# Mutating a minibinder against nicotine blue oxidoreductase

The site on nicotine blue oxidoreductase from Bacillota posed a mixed chemical problem: nonpolar side chains lay among charged residues and glycine-containing loops, so a binder had to cover greasy surface while satisfying polar groups. A 67-residue minibinder was mutated against it, each round starting from the best sequence so far, the working design. All structures and outcomes were computational predictions, untested by experiment.

Target sequence, possibly a single domain: MKLVCILMAAGAGKRFGSNKLVALYEGKPLYERAMDAIPAEKLDRVIVVTGCEDILAEAEERGFETVLNDRPEDGVSLTIRLGLARAKGLGADAAMFMVCDQPRLTRGSVAKLIDAFRADPDRIALMADGSRRGNPAIFPEAYFGELCDLPEDAGGSLVICRHEDRLTLHQIGDPRELVDVDRREQLGN

Starting binder: QYNMPEYDPERLARMSPAELRALMEYLMERAKRGDKEARELLKLVQRALAKAYGFPPGSIYIGVPPQ

Predicted structure:
């Protein structure tokens, strides 16, 4: 079974130069922390989707595949479609979507999520702490069509909500790993 | 049944997950056909679904959310 990682790293094209992902969290860029959390040895391929030159360069240094998103203003659904087009061309049976805004996420925890997915690969696997959910999320190929059909501004959680009876909620040991950064003040100055 | 003025954030917060999913499906179809009002309301519905299902804001978009 071929599992690929898609790192969602498109900067907002509407705000050139205001890319949160290059901002530092405890001295390291958010995108770099996300790449550090990817357990590449447990994956067939890593695909980084971005329009940011710094992120493209770092992905190449790490030997990850890159997909250019030169229209990030078209919304997150374009980033999903671009990543899945590459994953489908590679023959992926499943895709793990990672984001850059969970800076405390660890490689070890992602590796355990991958193990949980492989134990029941017909189900969508999510990180969880009780009823609280987060990223990464791993989708079997059966759901790629729905992900590609998302309208502008819609994300993968809408596909998850359609399939509540088909989820594996992988309980994380440290709930701080699910904390996301969505405001500048959370970056620690 | 579609009524944009009746679907403000307070109304959406009182809807069941099943009701929110039904509205989501309706709005997704309208948004695919270019209905801009449906697309705007869909943003509010996504936030309500996130709260109902315990998703943090980032997981709704699989990526950096637009602001």
């Amino acid at each position: 079974m071929k599992l690929v990682c898609i790192l969602m790293a498109a900067g907002a094209g509407k705000r050139f130069g205001s890319n949160k992902l290059v901002a530092l969290y405890e001295g390291k860029p958010l995108y770099e922390r996300a790449m550090d959390a990817i357990p590449a040895e447990k994956l067939d391929r890593v695909i980084v989707v971005t329009g940011c030159e710094d992120i493209l360069a770092e992905a190449e240094e790490r030997g990850f595949e890159t997909v250019l998103n030169d229209r990030p203003e078209d919304g997150v659904s374009l980033t999903i479609r671009l990543g899945l087009a590459r994953a489908k061309g590679l023959g992926a049976d499943a895709a793990m979507f990672m984001v850059c805004d969970q800076p405390r996420l660890t490689r070890g925890s992602v590796a355990k999520l991958i193990d949980a997915f492989r134990a029941d690969p017909d189900r969508i696997a999510l990180m969880a702490d009780g009823s609280r959910r987060g990223n990464p999320a791993i989708f079997p190929e059966a759901y790629f069509g729905e992900l590609c059909d998302l309208p502008e501004d819609a994300g993968g959680s809408l596909v998850i909500c359609r399939h509540e009876d088909r989820l594996t909620l992988h309980q994380i040991g440290d709930p701080r790993e699910l904390v996301d950064v969505d405001r500048r003040e959370q970056l620690g100055n | 049944q579609y009524n944009m003025p009746e679907y403000d954030p307070e109304r959406l917060a009182r809807m069941s997950p099943a009701e929110l999913r039904a509205l989501m499906e309706y709005l997704m179809e309208r948004a695919k056909r270019g209905d801009k009002e449906a697309r705007e309301l869909l943003k509010l519905v996504q936030r309500a679904l996130a709260k109902a299902y315990g998703f943090p804001p980032g997981s709704i978009y699989i990526g950096v959310p637009p602001q």

Residues numbered above 67 are the target's; lower numbers are the binder's unless stated otherwise.

Round 1. Ile60→Ser changed a residue in the binder's C-terminal loop whose backbone hydrogen-bonded to the target's Ser157. With this mutation, the working design was predicted to be far outperformed, and the variant replaced it. Ser60 hydrogen-bonded to Asp101, Tyr61 reached Asn135, and Ile62 formed a backbone hydrogen bond with Gly156. A small hydroxyl probably suited the nearby carboxylate better than a hydrocarbon did.

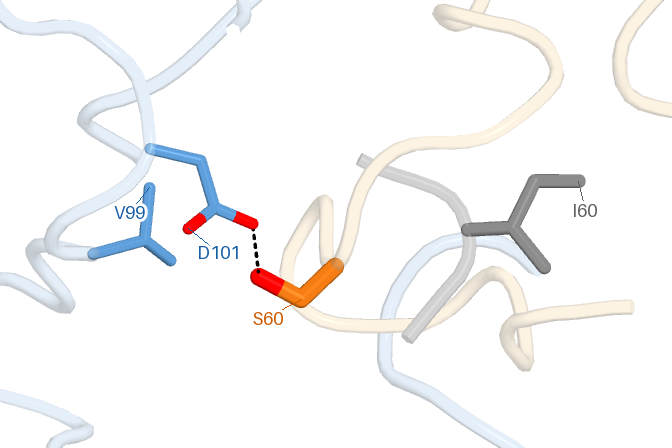
Ile60→Ser near target Val99 and Asp101, with the old binder overlaid on the new pose (old side chain gray, new orange, target residues blue). In every panel, a dashed line is a polar contact in that particular model; the description keeps to bonds found in a majority of the models.

Round 2. Phe55→Asn removed a loop aromatic that lay against Arg133, Ser157 and Ile160. The mutation was expected to weaken binding and was dropped. Asn55 hydrogen-bonded to the Arg133 backbone, but Tyr53 and Gly54 lost their own bonds to that residue. The amide apparently could not replace the ring's nonpolar packing.

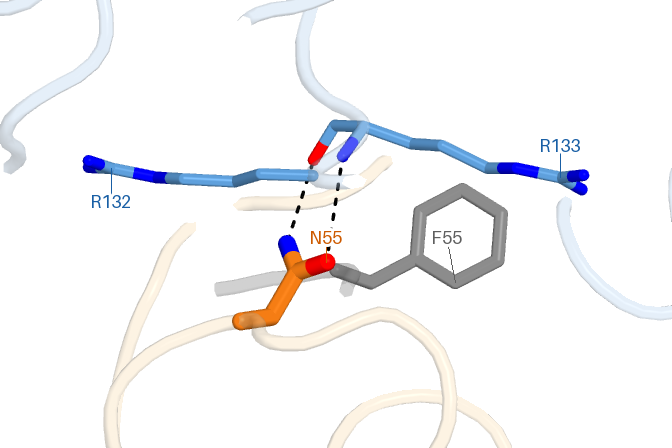
Phe55→Asn near target Arg132 and Arg133, with the old binder overlaid on the new pose.

Round 3. Lys32→Arg, Arg39→Lys, Leu49→Trp and Ser60→Glu were made together. Lys32 and Arg39 had formed salt bridges with Asp149 and Glu152, Leu49 had touched Cys161, and Ser60 had bonded to Asp101. The binder bearing them was modelled as binding far less tightly and was discarded. It could not be placed reliably. Repulsion between Glu60 and Asp101 or crowding by Trp49 was plausible, but neither was isolated.

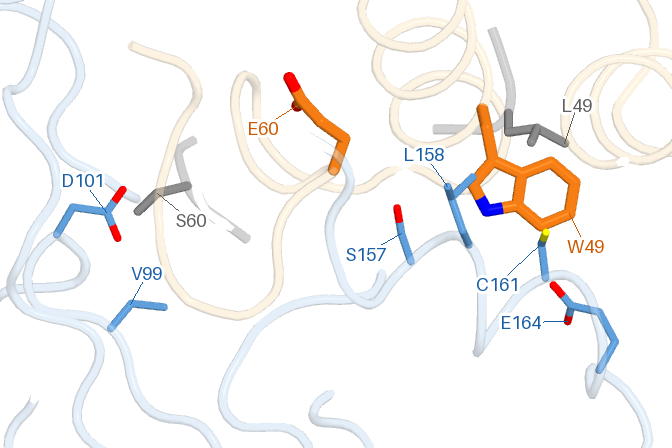
Leu49→Trp and Ser60→Glu, with target Asp101, Leu158 and Cys161.

Round 4. Met24→Val shortened a side chain in the binder's second helix that rested on Leu158. The working design was predicted to remain the better binder. Val24 touched Leu158 and Cys161, but the Arg39–Glu152 salt bridge and the backbone bonds from Tyr53 and Gly54 to Arg133 disappeared. The short, branched residue may have altered how the helices sat.

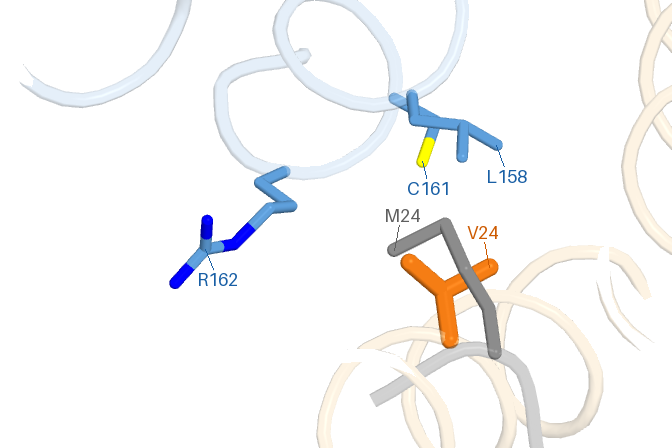
Met24→Val, with target Leu158, Cys161 and Arg162.

Round 5. Glu25→Asp shortened an acid on the same helix that packed against Arg162 and formed a salt bridge with it. Binding was expected to weaken, so glutamate stayed. Asp25 kept the bridge without the packing, and Ser60 lost its bond to Asp101. Reach therefore seemed to matter alongside charge.

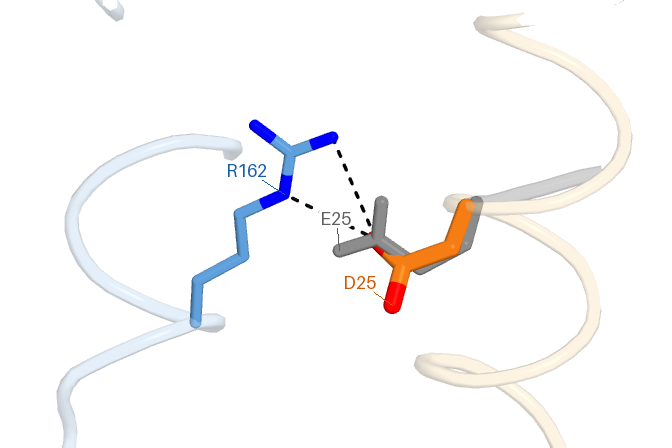
Glu25→Asp, with target Arg162.

Round 6. Ile62→Phe enlarged a loop residue that contacted Ile80, Phe97 and Gly156. The variant engaged the target about as tightly as the working design in the prediction, and was not adopted. Phe62 additionally reached Ala137 and Phe139 but lost the backbone bond to Gly156, changes that may have cancelled out.

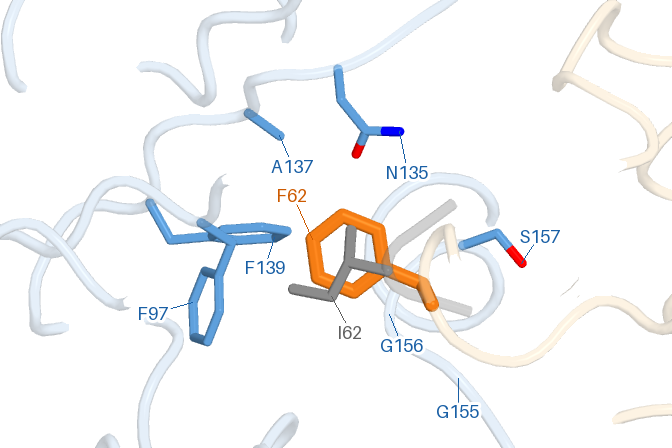
Ile62→Phe, with target Phe97, Ala137, Phe139 and Gly156.

Round 7. Leu49→Pro replaced a residue in the third helix that leaned on Cys161. The working design was predicted to be much the better binder and was retained. No dependable bound arrangement emerged. Proline lacks a backbone NH and probably disrupted the helix leading into the binding loop.

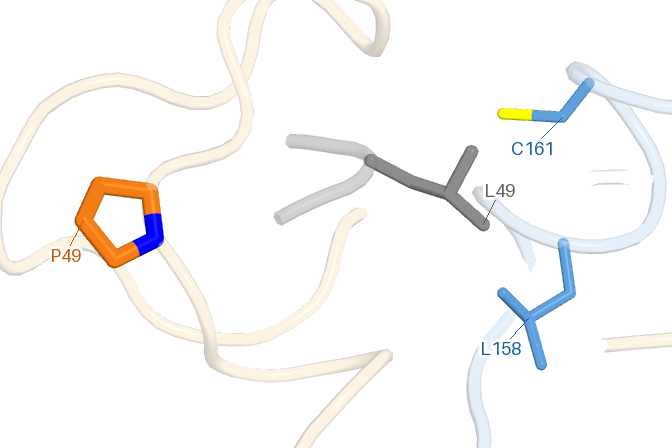
Leu49→Pro near target Leu158 and Cys161, with the variant overlaid on the earlier pose.

Round 8. Tyr53→Trp altered the end of that helix, where tyrosine contacted Arg133, Cys161 and Glu164 and bonded to Arg133 through its backbone. The mutation was expected to weaken binding greatly and was rejected. The binder shifted, Trp53 took over Phe55's contacts with Ser157 and Ile160, and the backbone bonds to Arg133 broke. The larger ring seemingly displaced its neighbour.

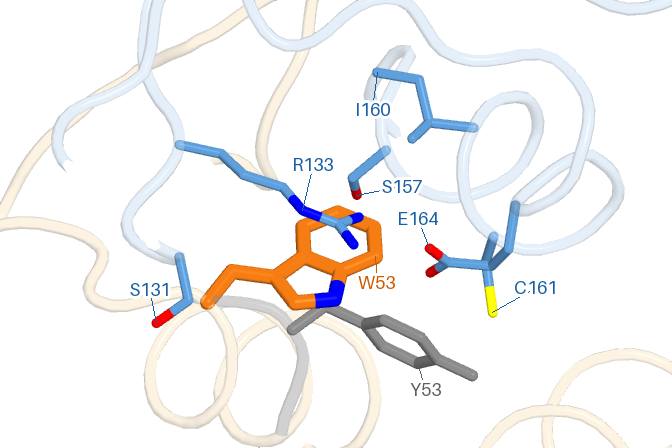
Tyr53→Trp, with target Arg133, Ser157, Ile160 and Cys161.

Round 9. Leu49→Val, Ser59→Lys, Tyr61→Val and Ile62→Thr were combined. Leu49 had touched Cys161, and Ser59 had bonded to Asp180. Tyr61 had covered Gly134, Asn135, Ser157 and Ile160, and Ile62 had met Ile80, Phe97 and Gly156. The resulting binder was modelled as binding far less tightly and was set aside. Lys59 paired with Asp101 and Thr62 added hydrogen bonds, but Val61 covered less surface and the Arg39–Glu152 bridge was lost. Reduced nonpolar bulk may have contributed, although no single mutation could be blamed.

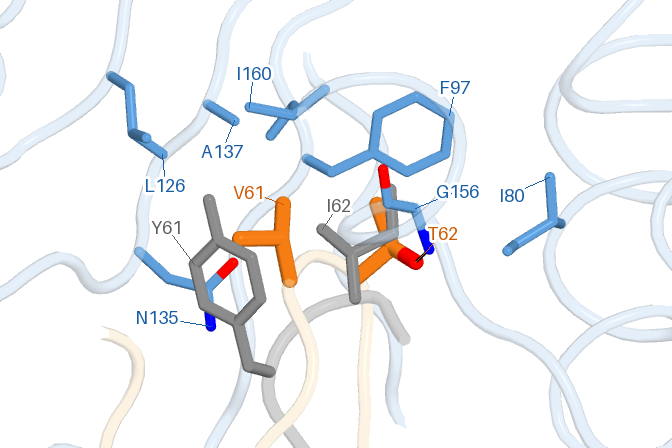
Ile62→Thr and Tyr61→Val, with target Ile80, Phe97, Asn135, Gly156 and Ile160.

Round 10. Phe55→Val substituted a small hydrocarbon for the ring against Arg133, Ser157 and Ile160. The working design was predicted to remain far superior. The variant found no convincing position on the target. Together with round 2, this suggested that the position needed a broad ring as well as nonpolar character.

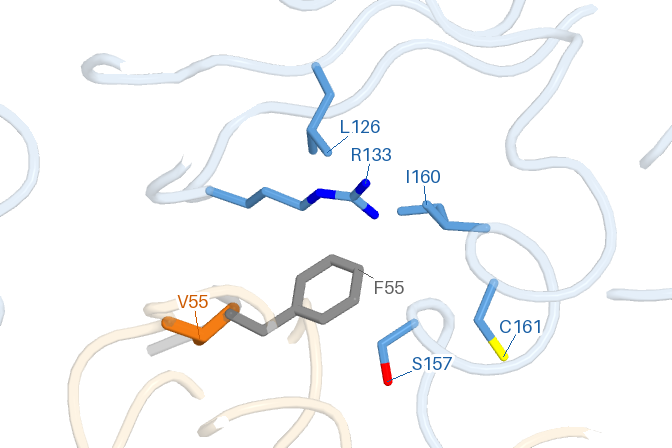
Phe55→Val, with target Arg133, Ser157 and Ile160.

Round 11. Ile62→Trp placed an indole where isoleucine met Ile80, Phe97 and Gly156. The mutation was expected to improve binding and was carried forward. Trp62 lay across Leu126, Gly134, Asn135, Ala137, Gly156, Ser157 and Ile160, with backbone bonding to Ser157, while Tyr61 moved into the nonpolar pocket of Ile80, Phe97, Val99 and the target's Met8. This exchange, not seen with Phe62, probably filled both patches well enough to offset losing the Ser60–Asp101 bond.

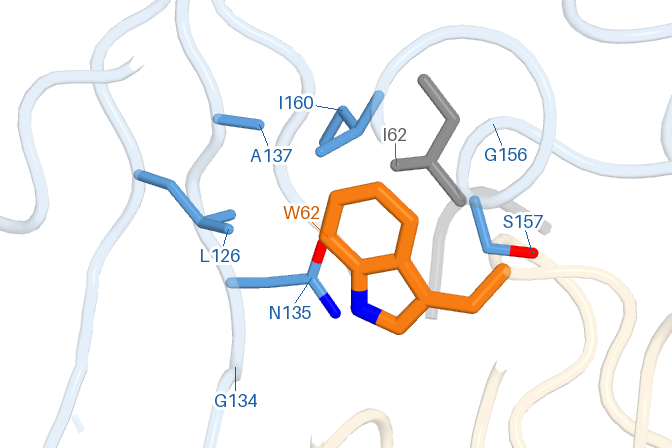
Ile62→Trp, with target Leu126, Asn135, Ala137, Ser157 and Ile160.

Round 12. Pro17→Lys, Pro56→Ser, Pro57→Gln and Tyr61→Phe were introduced together. Pro17 and Pro57 had made no lasting target contact, Pro56 had grazed Arg133, and Tyr61 had occupied the pocket. The binder bearing them was predicted to engage the target more tightly and became the working design. Ser56 hydrogen-bonded to Asp180 and the Arg133 backbone, and Phe61 stayed in the pocket, reaching Phe139. Gln57 only brushed Asp180 and Asp182, and Lys17 stayed clear. A freed backbone NH at position 56 and a less polar pocket residue were plausible contributors, neither tested alone.

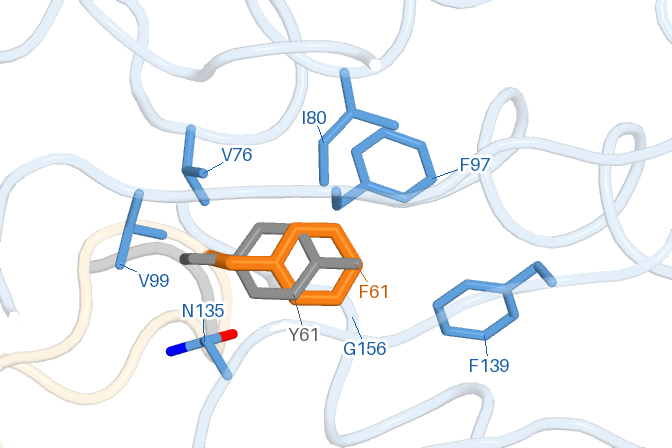
Tyr61→Phe, with target Ile80, Phe97, Val99 and Phe139.

Round 13. Met24→Phe, Tyr53→His, Phe61→Lys and Gln67→Lys were applied together. Met24 had touched Leu158, Tyr53 had contacted Arg133, Cys161 and Glu164, Phe61 had filled the pocket, and Gln67 had bonded through its backbone to the target's Arg15. The working design was predicted to be much the better binder and stood. The variant shifted, with Lys61 merely skimming Val76 and Lys67 losing contact. A charge unsuited to the nonpolar pocket was a likely but unisolated cause.

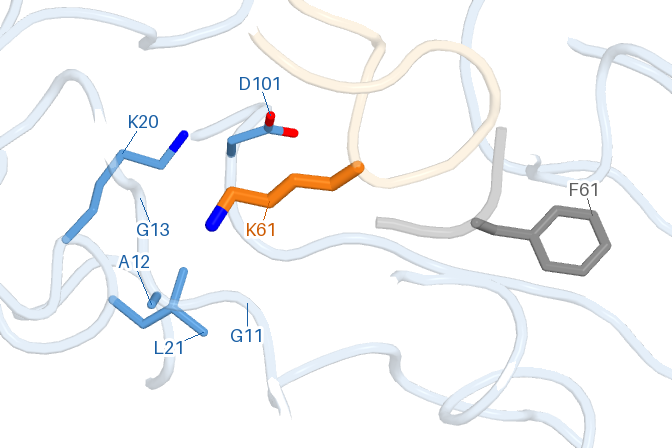
Phe61→Lys near target Lys20, Leu21 and Asp101, with the old binder overlaid on the new pose.

Round 14. Met24→Leu, Lys43→Arg, Gln46→Asn and Trp62→Tyr formed one set. Met24 had touched Leu158, Lys43 had paired with Asp153, Gln46 had bonded to the Asp153 and Gly155 backbones, and Trp62 had spanned Leu126 to Ile160. The set was expected to weaken binding sharply and was dropped. Arg43 lost the salt bridge, Asn46 bonded to Ser157 instead, and Tyr62 missed Leu126. These chemically conservative changes probably spoiled the fit, in unknown shares.

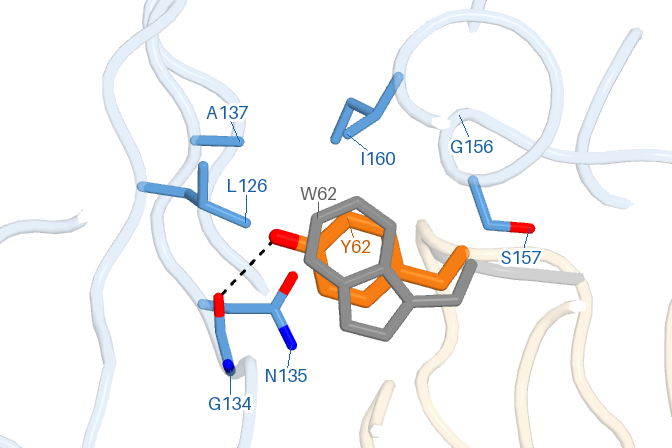
Trp62→Tyr, with target Leu126, Gly134, Asn135 and Ile160.

Round 15. Phe55→Tyr added a hydroxyl to the ring contacting Arg133, Ser157, Ile160 and Cys161. The variant was modelled as binding less tightly and was not kept. Tyr55 bonded to the Ser157 backbone but left Cys161, while Ser56 lost Asp180 and Phe61 lost the target's Met8. Accommodating the hydroxyl may have nudged the loop out of place.

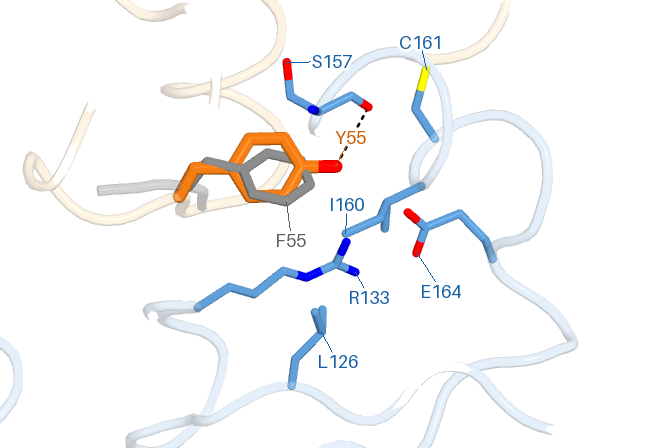
Phe55→Tyr, with target Arg133, Ser157, Ile160 and Cys161.

The best design overall came from round 12 and carried Pro17→Lys, Pro56→Ser, Pro57→Gln, Ile60→Ser, Tyr61→Phe and Ile62→Trp. It was predicted to bind far better than the starting binder, with a confidently modelled interface.

Final binder: QYNMPEYDPERLARMSKAELRALMEYLMERAKRGDKEARELLKLVQRALAKAYGFSQGSSFWGVPPQ

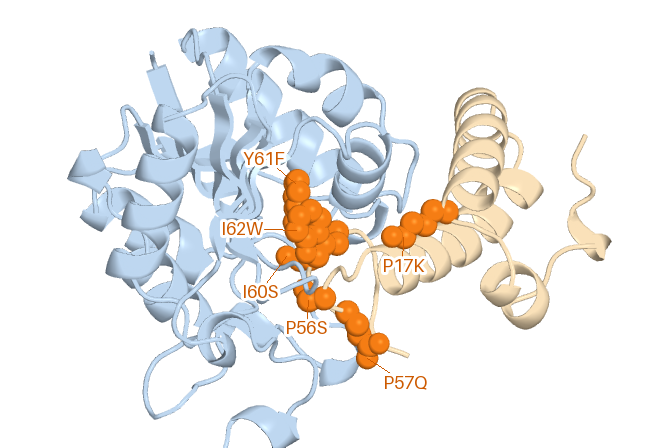
The final complex, with the target pale blue, the binder pale orange and side chains differing from the start as orange spheres.

For this target, the predictions favored an aromatic loop anchored by polar contacts: Phe61 in the pocket around Ile80 and Phe97, Trp62 across Leu126 and Ile160, and Phe55 against Arg133 and Ile160. Serine suited position 60 near Asp101, and the preferred loop also had Ser56 bonding to Arg133 and Asp180. On the helices, the favored design placed Met24 and Met28 on Leu158, Leu49 and Tyr53 on Cys161, and long polar side chains at positions 25, 39, 43 and 46 to reach Arg162, Glu152, Asp153 and the Gly155 backbone. The predictions disfavored smaller or more polar residues at 55, shortening at 24 or 25, proline at 49 and tryptophan at 53. Less certainly, because they appeared only in combinations, they also argued against an acid at 60 and a charge at 61.